# Nanobody variants at a helical surface of a YciI family protein

The binder, a nanobody, covers a mostly helical surface on its target, a bacterial YciI family protein. Nonpolar and aromatic side chains lie there alongside lysines, arginines and acidic residues. Every structure described here is computed, and each effect on binding is inferred from a prediction model's assessment of the interface rather than measured.

Target sequence: MKYVCLGYIEEKKWETMSASGRNDFIDTCFAYDDVLRKEGRFIGGEALQSSRNAVTLQWKNGKVSITEGPYAETKEQLGGILILEARDLNHAIQLMSKHPGVKAGPFEIRPAEDLTGMILDSERRRSERGNEPERSGT

Starting binder sequence: EVQLVESGGGLVQTGGSLRLSCTASGSISSFDVMGWYRQVPGTQYELVAGIYPGDKILYEDSVKGRFTISRDNAKNTLYLQMNSLKPEDTGMYYCAGDDFKLDTESWGQGTQVTVSS

Folding the sequences together gives this model.
């Protein structure tokens, strides 16, 4: 089963680390990820750039509003994601609790929704609607 | 399954030193992560020091510079040298190791460390 792990960081603390301290931390994380990958536990992951590079889109007053920056102004911002393959939530917690990244900030872990059935049902409905006889504003 | 047994805990005065040992019934080189954890009373275990893949070492911030983790693969033993001990270091200390290939986690039964003021 897939588990999405959302990692949050205080960007100011990260930016004030020495280069050697950051590199040592990154190397430790990547070595851990390599073991997860070797054992089939690592589905994917992305590190995010600073939240100052974010753009927020919202439906407001009947239109799309575009603003620079993150959706919420908070001390800790989403810094990355990790997608784990685990038997259950307890297994995902076990794998993530040992990940060095937890030292940099909190992780939120949730099971991923399996959309296969919804997608197939939707494709069937859209295909059947596309095949309906033309009623033509007739 | 590898069994872990801690030793070396005890009562020590502030500023003192202790060396914890964790002896394994089998090879510790099979562990992908191996380390020392301590239990904060009434809550959860916290990592004190760990040996991570690639021989990377992590320390909890409060012990960095005072504690040193090491291992001897030939003796299947993990060590924690604890110097400049403080009352807040008091707790039950556990040795633990994770084998991701076998999907197993091994824990010792713990050794008590008590630091008097």
């Amino acid at each position: 089963m897939k588990y999405v792990c959302l990692g949050y960081i205080e960007e100011k603390k990260w930016e004030t680390m020495s280069a050697s301290g950051r590199n040592d931390f990154i190397d430790t994380c990547f070595a851990y990820d390599d073991v997860l990958r070797k054992e089939g536990r690592f589905i994917g992951g992305e590190a995010l750039q600073s939240s100052r590079n974010a753009v927020t889109l919202q439906w407001k007053n009947g239109k799309v509003s575009i603003t620079e920056g993150p959706y919420a102004e908070t001390k800790e911002q989403l810094g990355g994601i990790l997608i784990l393959e685990a038997r259950d939530l307890n297994h995902a917690i076990q794998l993530m609790s040992k990940h060095p990244g937890v030292k940099a900030g909190p992780f939120e872990i949730r099971p991923a929704e399996d959309l296969t059935g919804m997608i197939l049902d939707s494709e069937r409905r859209r295909s059947e609607r596309g095949n309906e006889p033309e009623r033509s504003g007739t | 399954e590898v069994q872990l047994v801690e030793s070396g805990g005890g009562l020590v005065q502030t500023g003192g030193s202790l060396r914890l040992s964790c002896t394994a019934s089998g090879s510790i080189s099979s562990f992908d992560v191996m380390g020392w954890y301590r239990q904060v009373p009434g809550t959860q275990y916290e990592l004190v020091a760990g040996i991570y893949p690639g021989d990377k070492i992590l320390y909890e911030d409060s012990v960095k510079g005072r504690f040193t983790i090491s291992r001897d693969n030939a003796k299947n033993t993990l060590y924690l040298q604890m110097n400049s001990l403080k009352p807040e270091d008091t707790g039950m200390y556990y040795c633990a190791g994770d084998d991701f290939k076998l999907d197993t986690e091994s824990w010792g039964q713990g050794t008590q460390v008590t630091v008097s003021s």

Residues are numbered sequentially along each chain, not by an antibody scheme. Each candidate is made from, and compared with, the best design so far, called the template.

## CDR3 and CDR1 contacts

The first candidate, D103N, is predicted to bind worse than the starting design. In CDR3, Asp103 forms salt bridges with the target's Arg41 and Arg87, and it rests against and hydrogen-bonds to His91. Asparagine has nearly the same shape but no charge, so weaker attraction to the arginines is a likely cause, although the candidate cannot be placed reliably on the target.

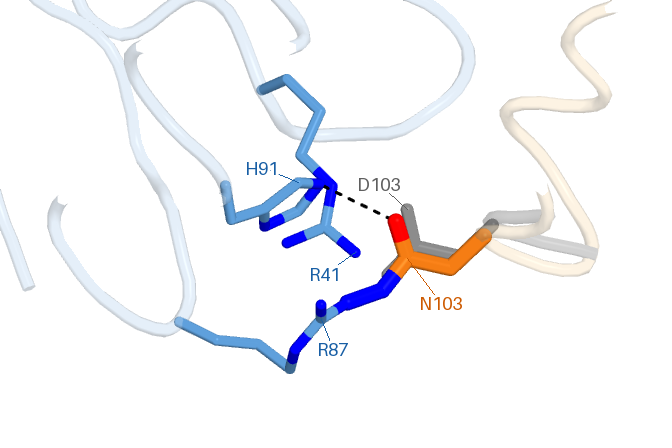
D103N is shown with target Arg41, Arg87 and His91, with the old side chain in gray, the new one in orange and target residues in blue. The close-ups each come from a single predicted structure, whose polar contacts are dashed; the description keeps to bonds found in a majority of the models.

D32W/D103E gives a large predicted loss. Tryptophan adds bulk in CDR1, where Asp32 touches target Val35, while glutamate keeps the charge at binder position 103 but extends it by a methylene group. The modelled complex is uncertain, and the effects of the two changes cannot be separated.

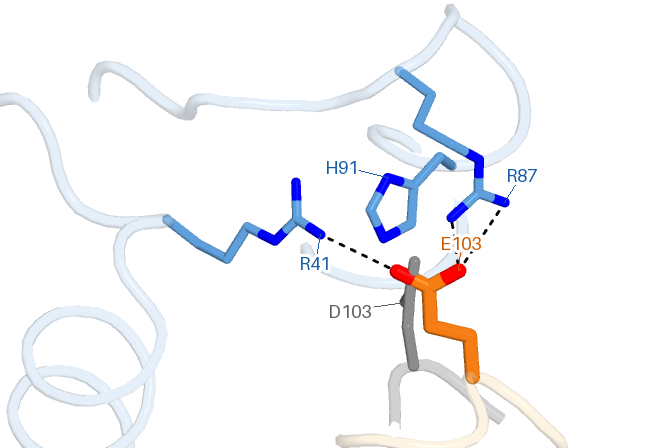
D103E is shown with target Arg41, Arg87 and His91.

With D32Y, the binder is predicted to bind worse. An aromatic ring might seem a better partner than aspartate for the target's nonpolar Val35, but no dependable pose emerges. There may be too little room for a ring, which would also fit the tryptophan candidate.

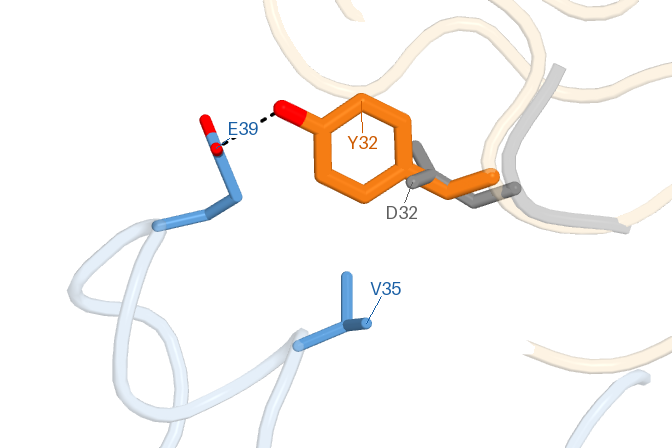
D32Y appears with target Val35 and Glu39.

F100I brings a predicted gain and becomes the template. In CDR3, Ile100 meets the same target residues as phenylalanine did: Tyr32, Val35, Leu36, Glu39 and Leu95. Elsewhere, the binder's framework Tyr37 stops packing against target Lys98. The smaller, branched side chain may fit this largely hydrophobic patch more comfortably, though the contacts alone do not explain the gain.

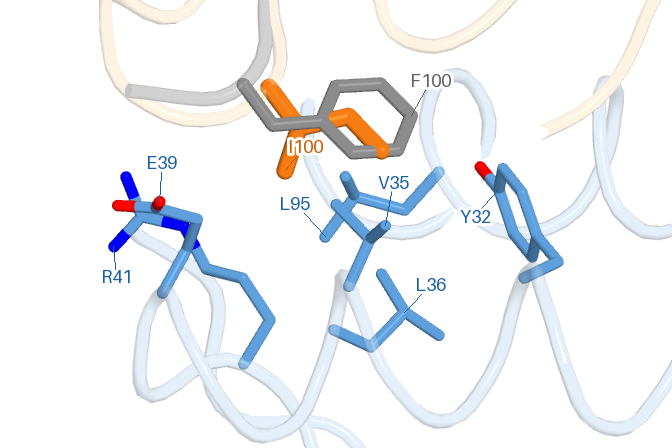
F100I is drawn among target Tyr32, Val35, Leu36, Glu39, Arg41 and Leu95.

D98G is predicted to bind far worse than the new template. The binder's Asp98, also in CDR3, lies against target Lys98 and forms a salt bridge with it. Glycine removes the charge and makes the backbone more flexible. Either could contribute, but the candidate has no trustworthy pose to distinguish them.

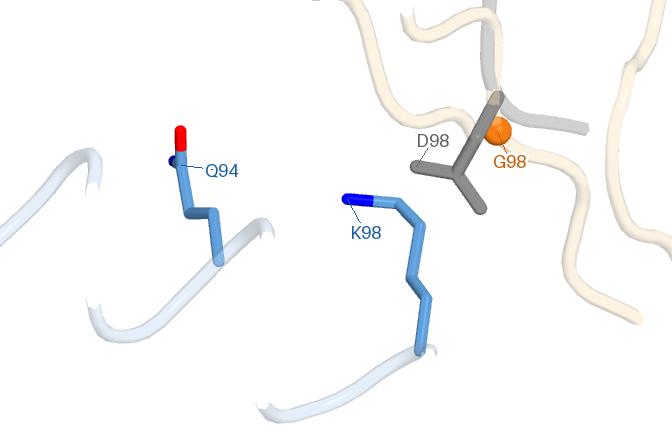
D98G is shown with target Gln94 and Lys98.

## The CDR2 face

For Y52F/L58V, the result is a large predicted loss. The template's Tyr52 packs against target Thr28, Tyr32, Lys98 and Pro100 and hydrogen-bonds to the Lys98 backbone, while its Leu58 also touches Pro100. The candidate removes a hydroxyl and shortens a nonpolar side chain around the same proline. Its placement is uncertain, and this pair alone does not show which change costs more.

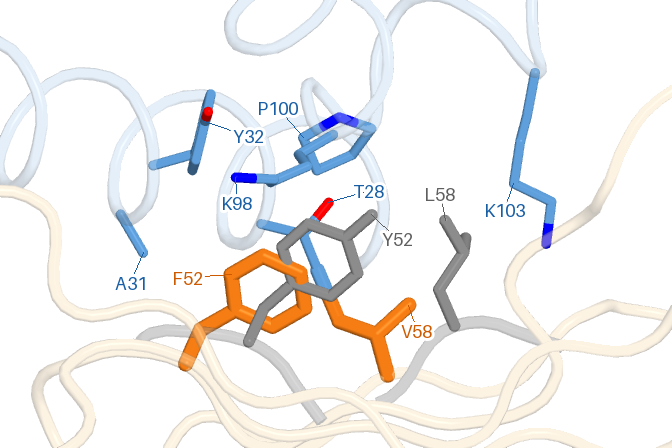
Y52F/L58V appears with target Thr28, Ala31, Tyr32, Lys98, Pro100 and Lys103.

P53G leaves predicted binding about unchanged, and the template stays. The binder's Pro53 sits against target Ala31 and Val35, which glycine only grazes. Binder Lys56 gains contact with Ala31, but Tyr37 and Tyr52 lose their hydrogen bonds to target Lys98, and Tyr52 no longer packs against it. The loop may be adjusting in a way that offsets these losses.

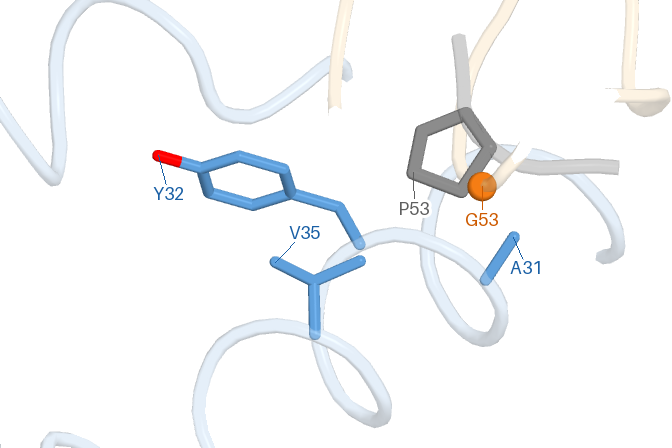
P53G is drawn with target Ala31, Tyr32 and Val35.

At the same position, P53M is predicted to bind far worse. Methionine puts a long, flexible side chain where a compact ring met target Ala31 and Val35. Crowding against the helix or a change in loop shape is plausible, but the modelled arrangement is too uncertain to confirm either.

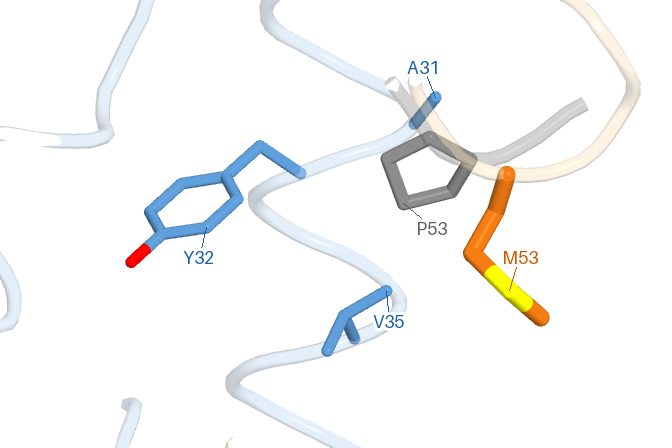
P53M is shown with target Ala31, Tyr32 and Val35.

Y52F on its own produces a predicted loss. Phenylalanine still touches target Thr28 and Pro100, but loses the packing against Tyr32 and Lys98 and the hydrogen bond to the Lys98 backbone. A backbone hydrogen bond gained between binder Tyr59 and target Lys103 does not make up the difference. Since P53G loses the Lys98 bond without an evident penalty, the hydroxyl may matter partly for how it seats the ring. The larger loss with Y52F/L58V suggests that valine adds a cost in that pair.

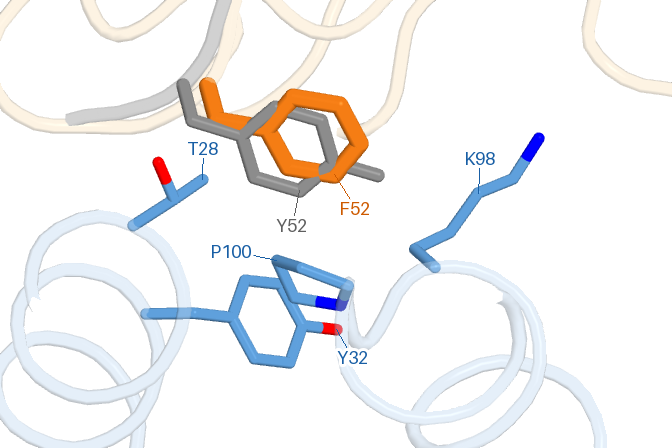
Y52F appears with target Thr28, Tyr32, Lys98 and Pro100.

A large predicted loss follows from L58N. Asparagine gives up leucine's contact with target Pro100 and hydrogen-bonds to Lys103 instead. In addition, binder Tyr37 packs against target Lys98, and the backbone of binder Tyr59 bonds to Lys103. Nonpolar cover for the proline ring appears to be worth more than these added contacts.

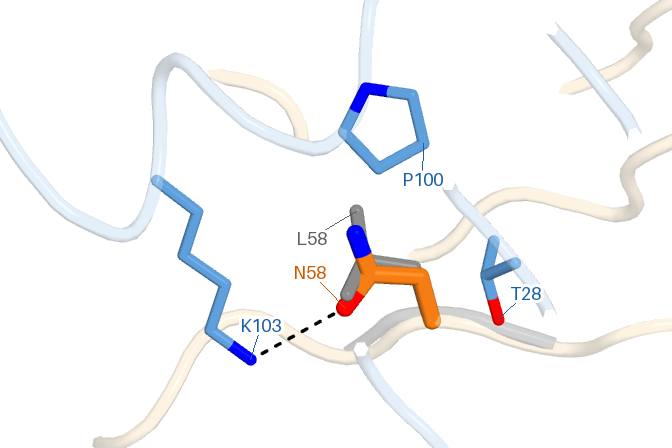
L58N is drawn with target Thr28, Pro100 and Lys103.

The Y52D candidate is predicted to bind far worse. Aspartate removes the ring that spans target Thr28, Tyr32, Lys98 and Pro100, and no reliable pose results. Together with the milder loss for phenylalanine, this suggests that the site needs aromatic packing, which a short, charged side chain cannot supply even with a lysine nearby.

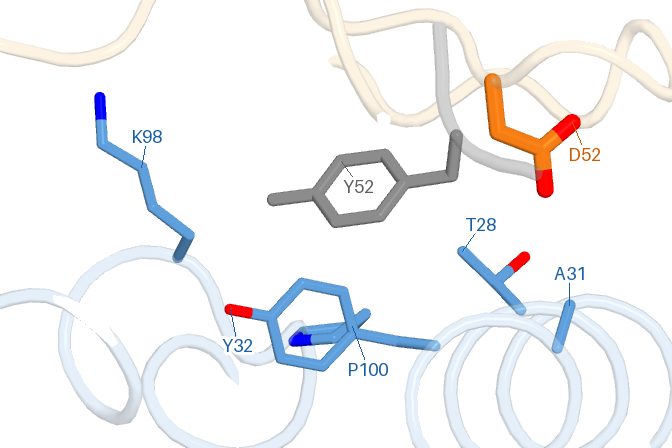
Y52D is overlaid on the template's pose, with target Thr28, Ala31, Tyr32, Lys98 and Pro100.

I57T/Y59W is predicted to bind better, and both changes join F100I in the template. Binder Ile57 has no consistent target contact, whereas Thr57 makes a backbone hydrogen bond to target Thr28. Similarly, Tyr59 only brushes target Lys103, whereas Trp59 makes a backbone hydrogen bond to it. Packing is lost between binder Tyr52 and target Lys98, and between binder Ile100 and target Leu36. Because the new bonds use the backbone, the side chains may act indirectly by positioning CDR2. Neither change can be credited alone.

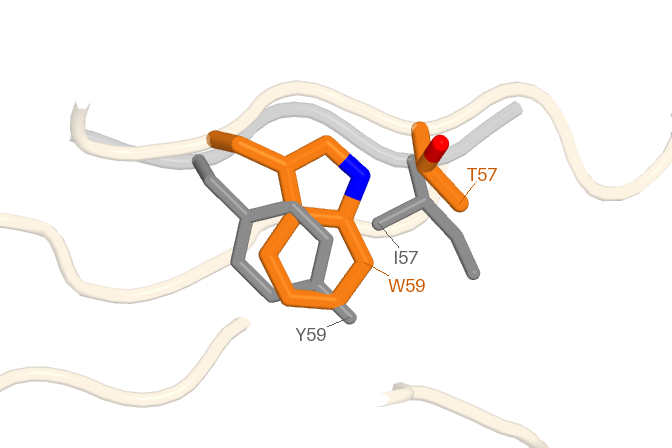
I57T/Y59W is shown with no target residue close enough to be drawn.

On this template, P53A causes a large predicted loss. Alanine keeps only a faint contact with target Ala31 and none with Val35, and binder Ile100 loses a backbone hydrogen bond to target Arg41. Proline may supply both packing and a useful loop shape. The contacts do not explain why glycine is tolerated when alanine is not, although those candidates come from different templates.

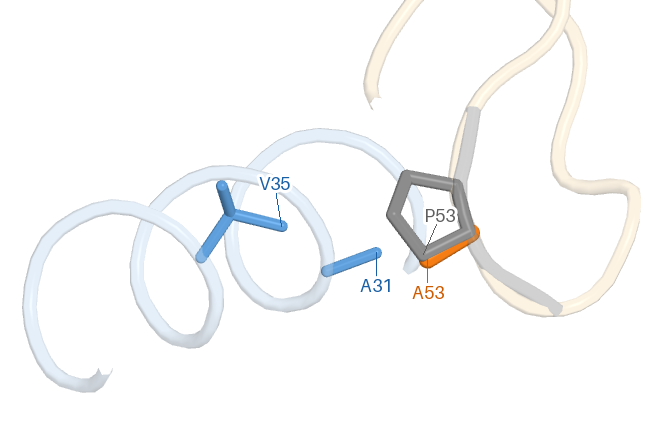
P53A appears with target Ala31 and Val35.

## Polar contacts of CDR3 and CDR2

K101R makes essentially no difference to predicted binding and is not carried forward. At this CDR3 position, lysine and arginine both lie against target Glu39 without a modelled salt bridge. Either long, basic side chain seems able to provide that contact.

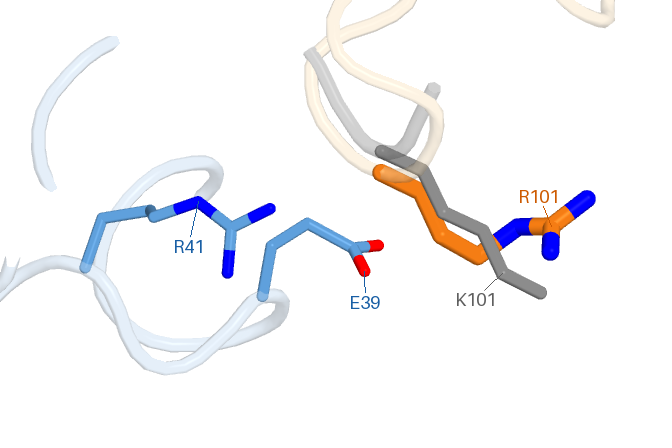
K101R is drawn with target Glu39 and Arg41.

T57N/D103H is predicted to bind far worse. It replaces both the threonine whose backbone bonds to target Thr28 and the aspartate that engages target Arg41, Arg87 and His91. Losing the negative charge is a plausible cause, given D103N, but the pose is unresolved and Asn57 may also contribute.

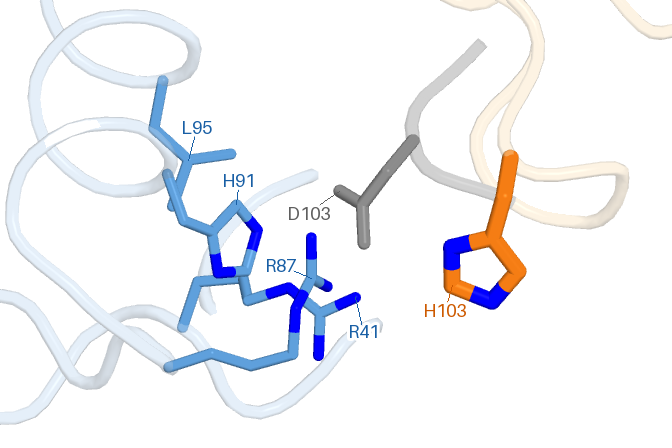
D103H is overlaid on the template's pose, with target Arg41, Arg87, His91 and Leu95.

## The whole interface

The best design carries I57T/Y59W/F100I. It is predicted to bind far better than the starting design, and its interface is modelled with confidence.

Final binder sequence: EVQLVESGGGLVQTGGSLRLSCTASGSISSFDVMGWYRQVPGTQYELVAGIYPGDKTLWEDSVKGRFTISRDNAKNTLYLQMNSLKPEDTGMYYCAGDDIKLDTESWGQGTQVTVSS

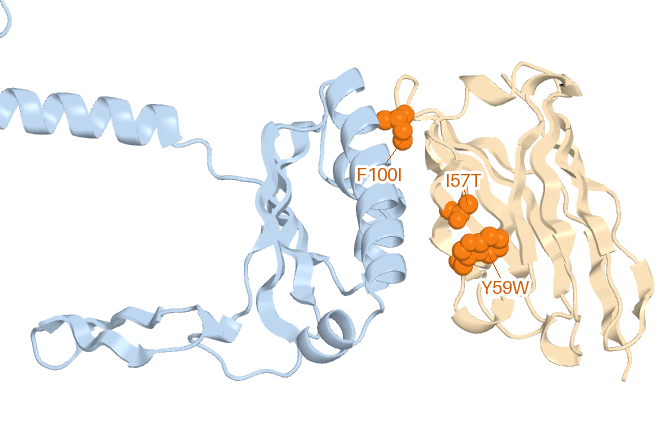
The final complex is shown with the target in pale blue, the binder in pale orange and the side chains changed by I57T/Y59W/F100I as orange spheres.

The predictions favor a binder that combines close nonpolar packing with acidic partners for the target's basic residues. In CDR3, they prefer isoleucine to phenylalanine at position 100, against target Tyr32, Val35 and Leu95. They also favor keeping Asp98 opposite target Lys98, and Asp103 opposite Arg41 and Arg87. The binder's Asp61, Glu105 and Lys56 form further modelled salt bridges, but no candidate tests them.

In CDR2, the predictions favor tyrosine at 52, with both ring and hydroxyl, proline at 53 against target Ala31 and Val35, and leucine at 58 over target Pro100. Thr57 and Trp59 are favored as a pair. The changes to avoid are removing the acid at binder position 98 or 103, putting a bulky ring at 32, using alanine or methionine at 53, and trading the packing at 52 or 58 for a short polar side chain.